Nanobody swaps against a pentapeptide repeat protein

The target, a pentapeptide repeat-containing protein from Chloroflexota (possibly one domain of it): MPSPRAGCRQDSDFVHPYVEAVTMQFTQNELYMLVNLSSGPLWLVGADLSGARLSRANLRGADLALCNLQNADLRGADLEGASLRGANLTGADLRNANLKGVTLDGATLENTRLHGAVMPDGSVVG

The starting nanobody: QVQLQESGGGLVQAGGSLRLSCAASGSVSSRASMGWYRQAPGKQREFVAISLPSDNVYAGSVKGRFTISRDNAKNTVYLQMNSLEPEDTAVYYCNVFQGGRRYWGQGTQVTVSA

Predicted starting complex, target first:
Amino acid sequence: MPSPRAGCRQDSDFVHPYVEAVTMQFTQNELYMLVNLSSGPLWLVGADLSGARLSRANLRGADLALCNLQNADLRGADLEGASLRGANLTGADLRNANLKGVTLDGATLENTRLHGAVMPDGSVVG
Amino acid sequence: QVQLQESGGGLVQAGGSLRLSCAASGSVSSRASMGWYRQAPGKQREFVAISLPSDNVYAGSVKGRFTISRDNAKNTVYLQMNSLEPEDTAVYYCNVFQGGRRYWGQGTQVTVSA
């Protein structure tokens, strides 16, 4: 499976964009098109979405099982009914996300931010 | 474990049409995405069209001129390209995503002459 390799353009403070060859699994433009132009739930099982910018994304019913979502920005995303079984959410930002009905069996949630999220059972993290 | 073979490319005059085919060997889920990308000389590979179970999605530059279709029984995706322009000249690549992996064909050249 091809994966992106990060490259530094400058070393001053690590805020530089990492630019890598066309081996990235899904570019940010591609994710935008899939999420915003598709009329039905996405099937992305096993995808490498690490660091993806998915704030406020409509991911209702999506199958994200086994995805790498490390450090992904999912703030305010609507994941209702999605599968995150076995997904790696380490460091992901899920503040204010809608996780109602999400399946999380086997997911890794270390250092995941959840304040304001609606959890699978409908409760809200305070 | 999925191999993709594109066909149907060639030389065509502006305003003409071509139909590309991509046959997949191996097992491809009906839930998998199958689609087309293209790469012109000196440019990055860009999205063209993708067939999803619920819908087809097109890049703005091709919407209305290109039509993607899919035959799940044959594990084949097609791209009907109408009203071709010289700017459509590129190598066209078939792509399948399933099981956490993206599979790419070898590409088929499309050349649109003025």
């Amino acid at each position: 499976m091809p994966s992106p390799r990060a490259g530094c353009r400058q070393d001053s403070d690590f805020v530089h964009p990492y630019v890598e060859a066309v081996t990235m699994q899904f570019t940010q433009n591609e994710l935008y098109m899939l999420v915003n132009l598709s009329s039905g739930p996405l099937w992305l099982v096993g995808a490498d979405l690490s660091g993806a910018r998915l704030s406020r994304a409509n991911l209702r019913g999506a199958d994200l099982a086994l995805c790498n979502l490390q450090n992904a920005d999912l703030r305010g995303a609507d994941l209702e009914g999605a599968s995150l079984r076995g997904a790696n959410l380490t460091g992901a930002d899920l503040r204010n996300a809608n996780l109602k009905g999400v399946t999380l069996d086997g997911a890794t949630l270390e250092n995941t931010r959840l304040h304001g999220a609606v959890m699978p059972d409908g409760s809200v993290v305070g | 474990q999925v191999q993709l073979q594109e066909s149907g490319g060639g030389l065509v005059q502006a305003g003409g049409s071509l139909r590309l085919s991509c046959a997949a060997s191996g097992s491809v889920s009906s839930r998998a995405s199958m689609g087309w990308y293209r790469q012109a000389p000196g440019k990055q590979r860009e999205f063209v069209a993708i067939s999803l179970p619920s819908d087809n999605v097109y890049a703005g530059s091709v919407k209305g001129r290109f039509t993607i279709s899919r035959d799940n029984a044959k594990n084949t995706v097609y791209l009907q390209m109408n009203s071709l322009e010289p700017e459509d000249t590129a190598v066209y690549y078939c792509n399948v995503f399933q099981g956490g992996r993206r599979y790419w064909g070898q590409g088929t050249q499309v050349t649109v002459s003025a």

The target site combines helical residues E30, M33, L34 and L37 with loop residues Q25, F26, S38 to G40 and L42 to A47. Swaps are always in the binder, and numbering is sequential along each chain, with no antibody scheme. All structures and binding changes here are computed, and none is confirmed by measurement. Each mutant is built on and compared with the current lead, initially the starting nanobody.

Mutant 1. Q: In CDR2, S54 hydrogen-bonds to the backbone of target G40. In CDR3, R102 contacts target Q25 and F26 and forms a salt bridge with E30. Does S54G+R102M compromise predicted recognition?
A: Yes, recognition is compromised, and the starting design stays. No reliable pose emerges. Both swaps remove polar groups that this version of the interface may need.

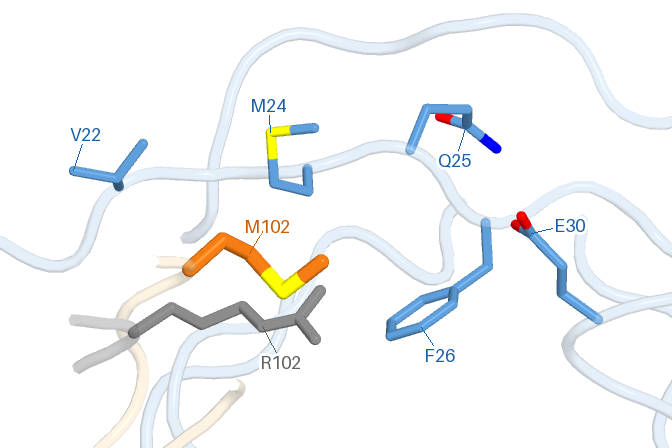
R102M near target Q25, F26 and E30, with the old side chain gray, the new one orange and the target's residues blue. Dashes in these pictures mark polar contacts in a single prediction; the text counts only contacts that most of the models share.

Mutant 2. Q: S33 in CDR1 has no stable target contact, and R101 in CDR3 grazes target Q25. Does S33L+R101H strengthen or weaken the modelled complex?
A: It strengthens it greatly and becomes the current lead. L33 rests against target F26 and L34, H101 still grazes Q25, and binder A32 leaves target W43. Covering a hydrophobic patch plausibly helps, though the gain belongs to the pair.

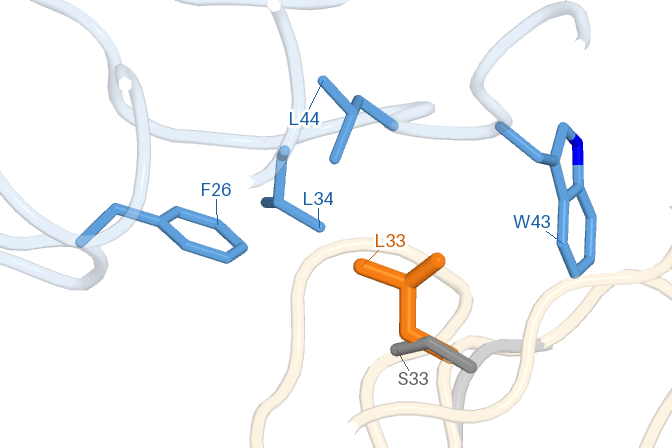
S33L among target F26, L34, W43 and L44.

Mutant 3. Q: V57 in CDR2 lies against target L37 and S38, while R102 bonds to target Q25 and E30. Is V57M+R102M a predicted upgrade?
A: No, it's a downgrade and is dropped. M57 reaches target M33, L34 and L37, and M102 lies against Q25 and F26. The arginine's polar bonds vanish, as does binder Y37's hydrogen bond to target E30, which may leave that acid poorly partnered.

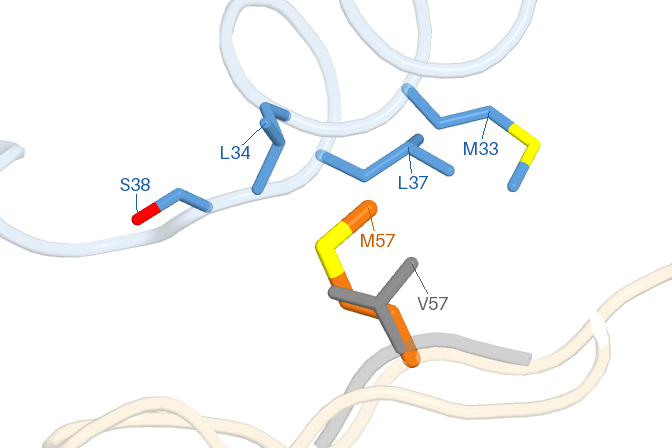
V57M by target M33, L34, L37 and S38, with the old binder laid onto the new pose.

Mutant 4. Q: L33 covers target F26 and L34, and D55 in CDR2 hydrogen-bonds to the side chain and backbone of target S39. Which direction does computed binding move with L33S+D55E?
A: Sharply downward, so the lead stays. The complex cannot be placed with confidence. Serine gives up hydrophobic cover and glutamate may overreach S39, but their effects cannot be separated.

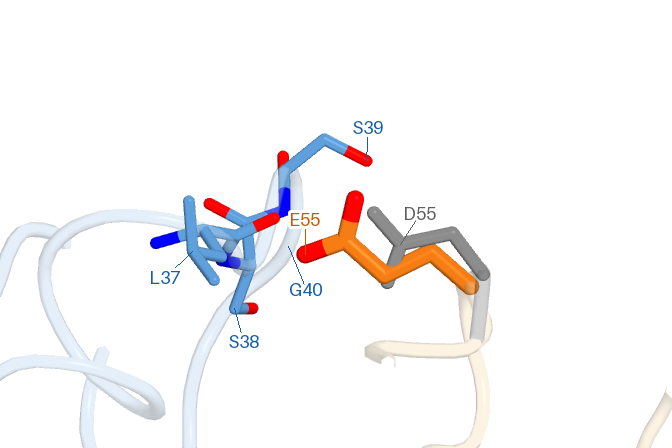
D55E near target S38, S39 and G40, with the mutant laid onto the earlier pose.

Mutant 5. Q: R31 in CDR1 leans on target W43 and pairs with D63. G100 in CDR3 uses its backbone to hydrogen-bond to target Q25 and the V45 backbone. For R31V+G100M, indicate the direction of any predicted change.
A: Downward: binding deteriorates greatly, and the pair is discarded. There is no dependable pose. Valine cannot form the salt bridge, and methionine may crowd the close backbone approach.

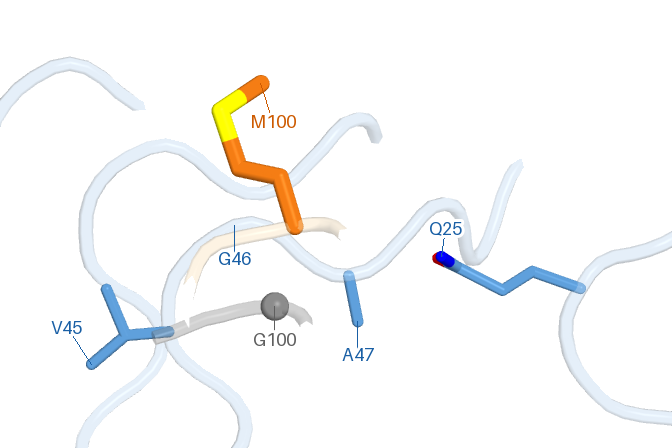
G100M beside target Q25, V45, G46 and A47.

Mutant 6. Q: V57 touches target L37 and S38. Can you tell whether V57M alone damages the modelled interface?
A: Yes, binding likely suffers, and valine stays. M57 keeps both neighbours and adds target M33 and L34. The contacts do not explain the loss, a reminder that touching more of the target is no guarantee.

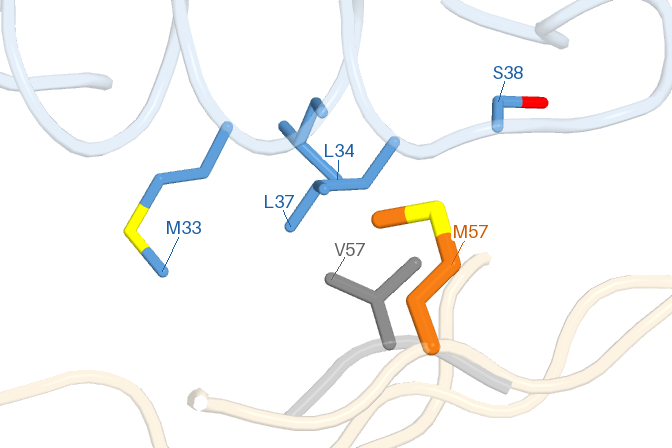
V57M against target M33, L34, L37 and S38.

Mutant 7. Q: R31 contacts target W43 and D63, and L52 in CDR2 sits on target S38 and L42. Does R31I+L52M compromise predicted recognition?
A: Yes, severely, and neither swap is kept. The pose becomes uncertain. Isoleucine removes the charge facing D63, and flexible methionine may fit L42 less well; either could be responsible.

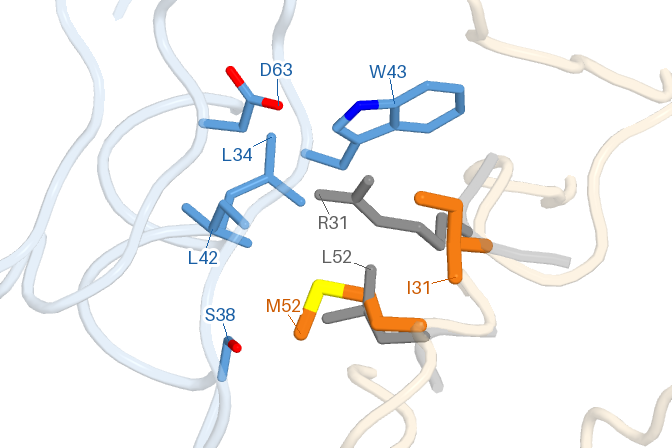
R31I+L52M with target S38, L42, W43 and D63, the mutant laid onto the earlier pose.

Mutant 8. Q: V57 is a small, branched side chain beside target L37 and S38. Does V57F strengthen or weaken the computed complex?
A: It weakens it, leaving the lead unchanged. F57 touches the same residues, while the pose shifts and binder L52 meets target L34. The ring may force a readjustment without finding new surface of its own.

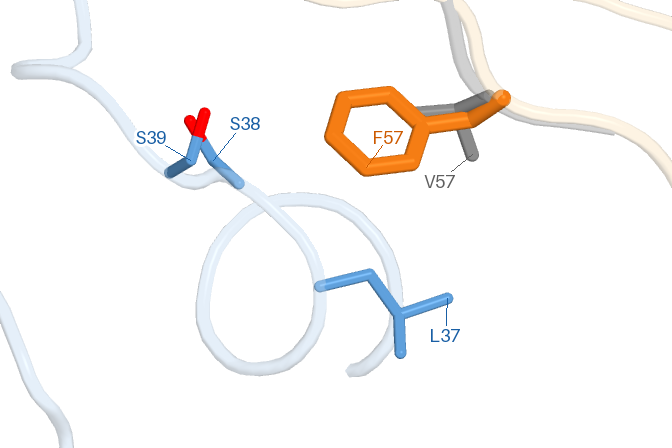
V57F near target L37, S38 and S39, with the old binder laid onto the new pose.

Mutant 9. Q: D55 hydrogen-bonds to target S39. Is D55L an upgrade over the current lead for predicted binding?
A: No, it's a large downgrade and is rejected. No trustworthy pose remains. Leucine is similar in size to aspartate but cannot accept hydrogen bonds, suggesting that this serine loop needs a polar partner.

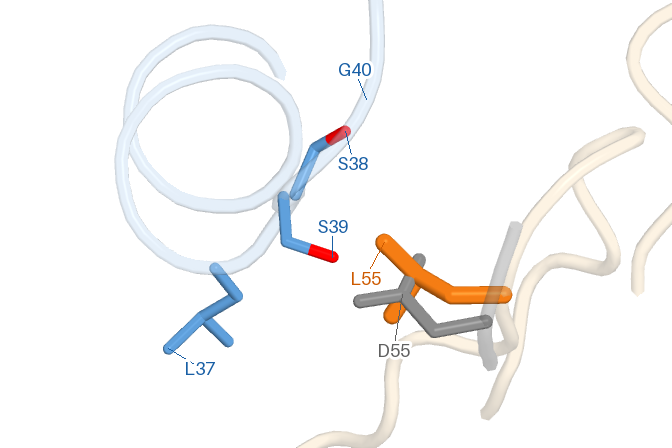
D55L beside target S38, S39 and G40.

Mutant 10. Q: G100 makes backbone hydrogen bonds with target Q25 and V45. Which direction does modelled binding move with G100D?
A: Steeply downward, so glycine stays. The binder has no well-defined placement. This lone swap suggests that the spot lacks room for a side chain, or needs a backbone shape that glycine adopts most easily.

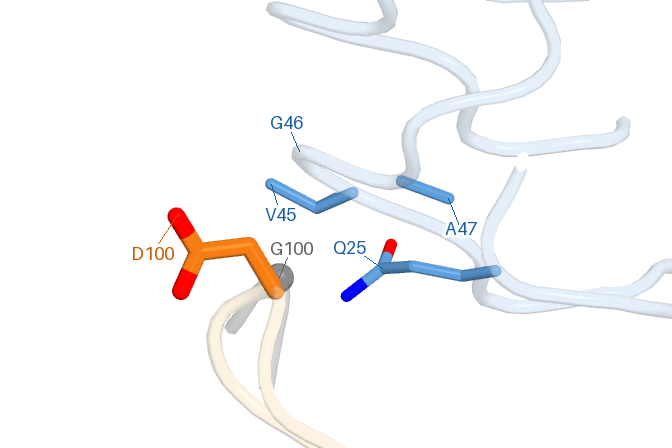
G100D next to target Q25, V45, G46 and A47.

Mutant 11. Q: L33 touches target F26 and L34, V57 touches L37 and S38, and G99 in CDR3 skims target V45. For L33Y+V57M+G99R, which way does predicted binding change?
A: Binding deteriorates, and the trio is set aside. Y33 contacts target L34 and L44 and hydrogen-bonds to the W43 backbone, but misses F26. M57 meets target M33, L34 and L37, R99 meets W43, and binder L52 gains L34. Binder R31 loses its salt bridge to target D63. The losses may outweigh the additions, with no single swap clearly at fault.

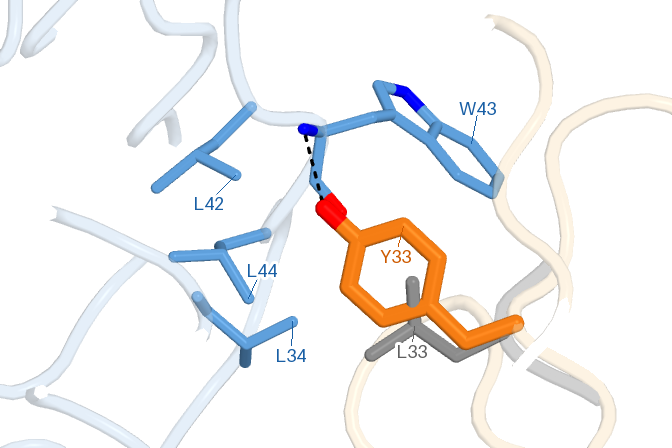
L33Y among target L34, L42, W43 and L44, with the old binder laid onto the new pose.

Mutant 12. Q: R31 engages target W43 and D63, and G100 bonds to target Q25 and V45. Would you say R31Y+G100T damages the computed interface?
A: Yes, binding likely suffers badly, and the lead stands. No convincing pose is found. Branched threonine fits the idea that position 100 is cramped, though replacing R31 may also contribute.

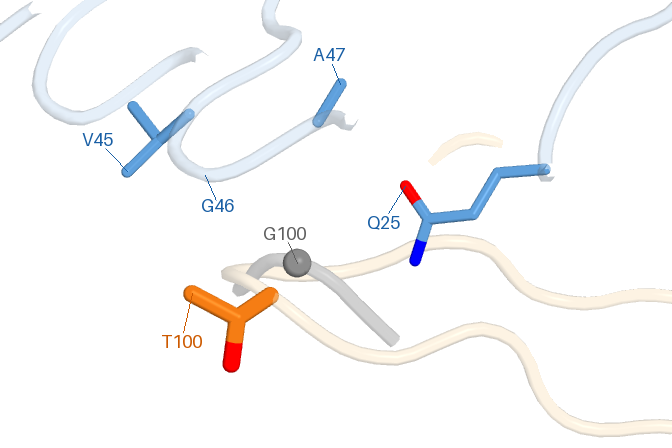
G100T near target Q25, V45 and G46, with the mutant laid onto the earlier pose.

Mutant 13. Q: L52 rests on target S38 and L42, and G99 only brushes target V45. Does L52I+G99R compromise predicted recognition?
A: No, recognition improves, and this becomes the current lead. I52 keeps target L42 but leaves S38, while R99 lies against W43. Arginine's long, positively charged side chain suits a tryptophan ring and may help, but neither swap is tested alone.

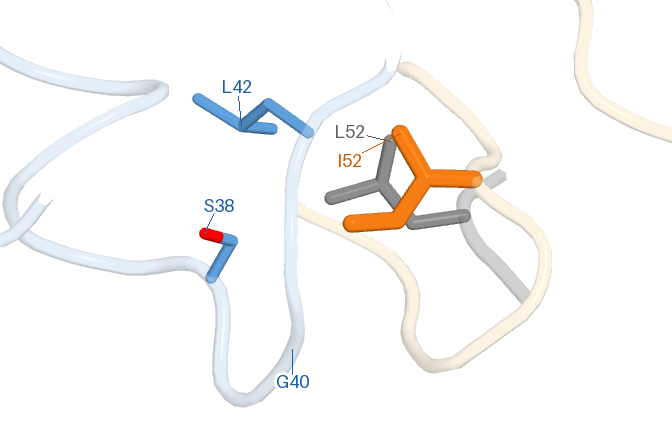
L52I beside target S38, G40 and L42.

Mutant 14. Q: S29 in CDR1 touches target W43, L33 touches F26 and L34, and F97 in CDR3 nestles against target F26, L44 and A47. Does S29R+L33V+F97I strengthen or weaken the modelled complex?
A: It weakens it greatly and is not carried forward. The pose is unresolved. Shrinking both side chains around target F26 may leave a gap, and arginine could crowd W43.

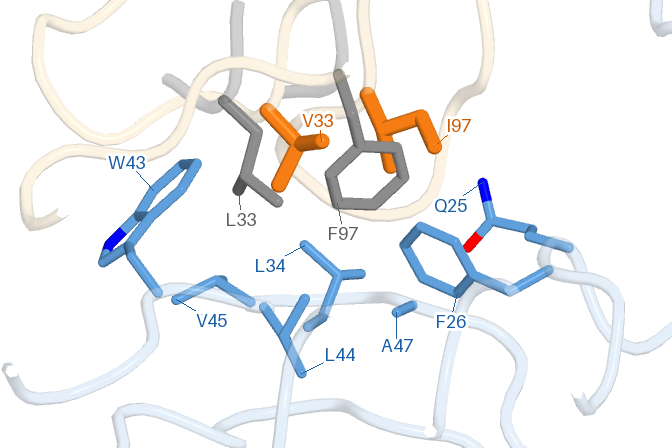
F97I and L33V with target F26, L34, L44 and A47.

Mutant 15. Q: R102 hydrogen-bonds to the backbone of target Q25, touches F26 and pairs with E30. Is R102M alone a predicted upgrade?
A: Yes, it's an upgrade and the new current lead. M102 lies against target Q25 and F26. Binder Y37 loses its hydrogen bond to target E30, but binder framework residue R45 takes over the bonds to Q25 and E30. That replacement, not seen in mutant 3, may let methionine provide nonpolar packing while the acid stays paired.

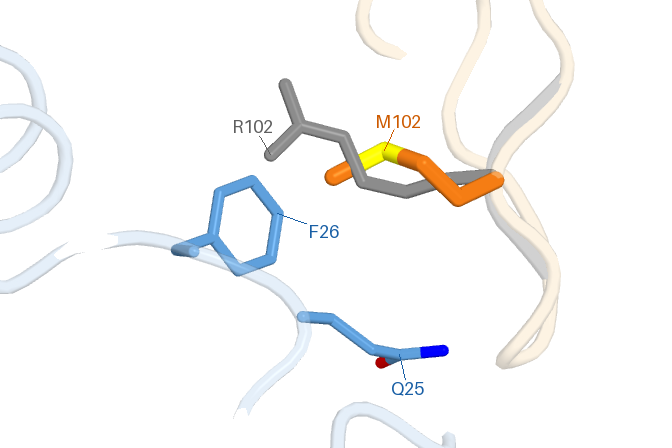
R102M by target Q25 and F26, with the old binder laid onto the new pose.

Mutant 16. Q: N56 in CDR2 has no lasting target contact, and V57 meets target L37 and S38. Which direction does computed binding move with N56A+V57M?
A: Far downward, so both are dropped. A56 makes no steady contact, M57 adds target M33 and L34, and the pose shifts. Binder Y37 regains its bond to target E30, but binder R31 loses target D63, and binder R45 loses Q25 and E30. Those broken pairings may contribute, as might a change in loop shape without N56.

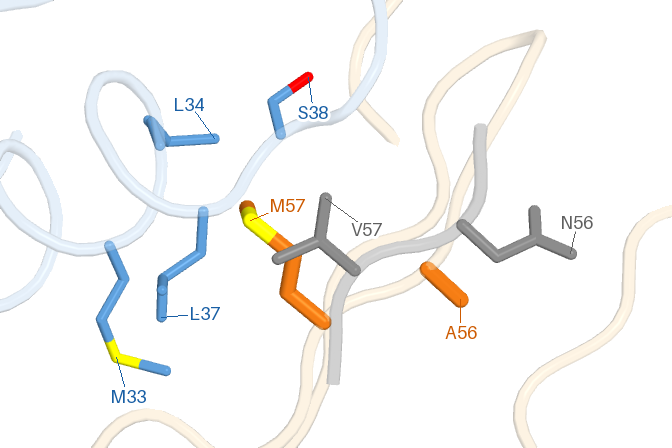
N56A+V57M near target M33, L34, L37 and S38.

Mutant 17. Q: L33 covers target F26 and L34, S54 now only grazes S39 and G40, and V57 touches L37 and S38. For L33Y+S54G+V57M, indicate the direction of any predicted change.
A: Upward: binding improves, and all three swaps are kept. Y33 spans target F26, L34, W43 and L44 and hydrogen-bonds to the W43 backbone. G54 skims target S39, and M57 adds M33 and L34. In the shifted pose, binder Y37 bonds to target E30, binder F47 touches E30, and I52 meets target L34. Binder R31 and R45 lose the same pairings as in mutant 16, so those losses alone cannot decide the outcome. The trio may fit the hydrophobic patch better together, with Y33 retaining F26 this time.

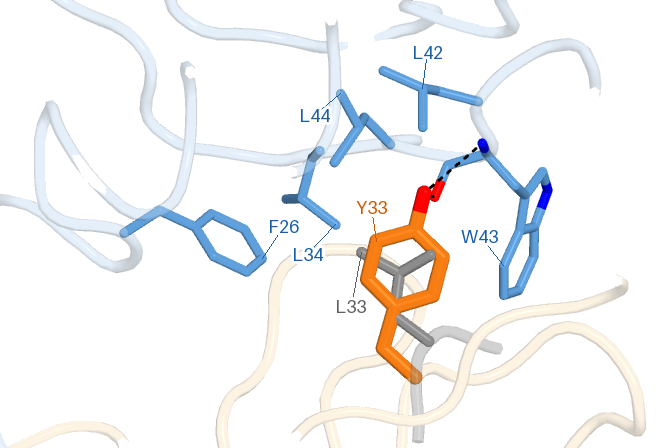
L33Y among target F26, L34, L42, W43 and L44.

The best design overall is mutant 17, predicted to bind far better than the start. It carries S33Y+L52I+S54G+V57M+G99R+R101H+R102M.

Its sequence: QVQLQESGGGLVQAGGSLRLSCAASGSVSSRAYMGWYRQAPGKQREFVAISIPGDNMYAGSVKGRFTISRDNAKNTVYLQMNSLEPEDTAVYYCNVFQRGHMYWGQGTQVTVSA

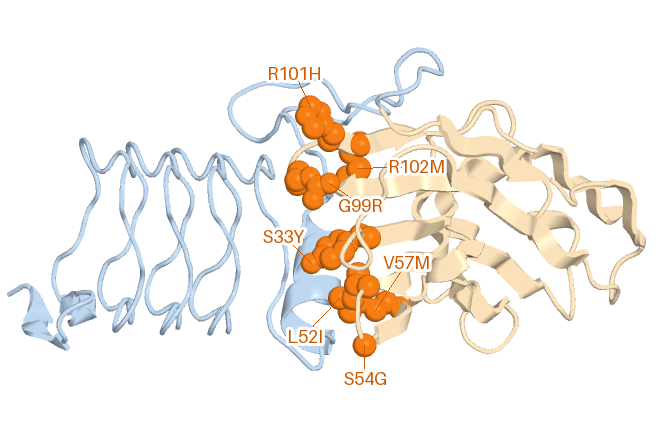
The final complex, target pale blue and binder pale orange, with side chains that differ from the start as orange spheres.

The predictions favor a binder that covers target F26, L34 and L44 with large hydrophobic or aromatic side chains: leucine or tyrosine at 33, and phenylalanine at 97. Binder S29, R31, Q98 and R99 surround target W43, and I52 adds aliphatic packing. The polar anchors are aspartate at 55 for the target's S38 and S39, glycine at 100 for backbone bonds to target Q25 and V45, and a partner for target E30, supplied in the end by binder Y37.

Methionine depends on context. At 102 it is favored in the later lead, and at 57 only alongside Y33 and G54; otherwise valine fares better there. The predictions argue against a side chain at 100, leucine at 55 and phenylalanine at 57. They also discourage shrinking 33 or 97, lengthening D55 and replacing R31, although those changes appear only in combinations.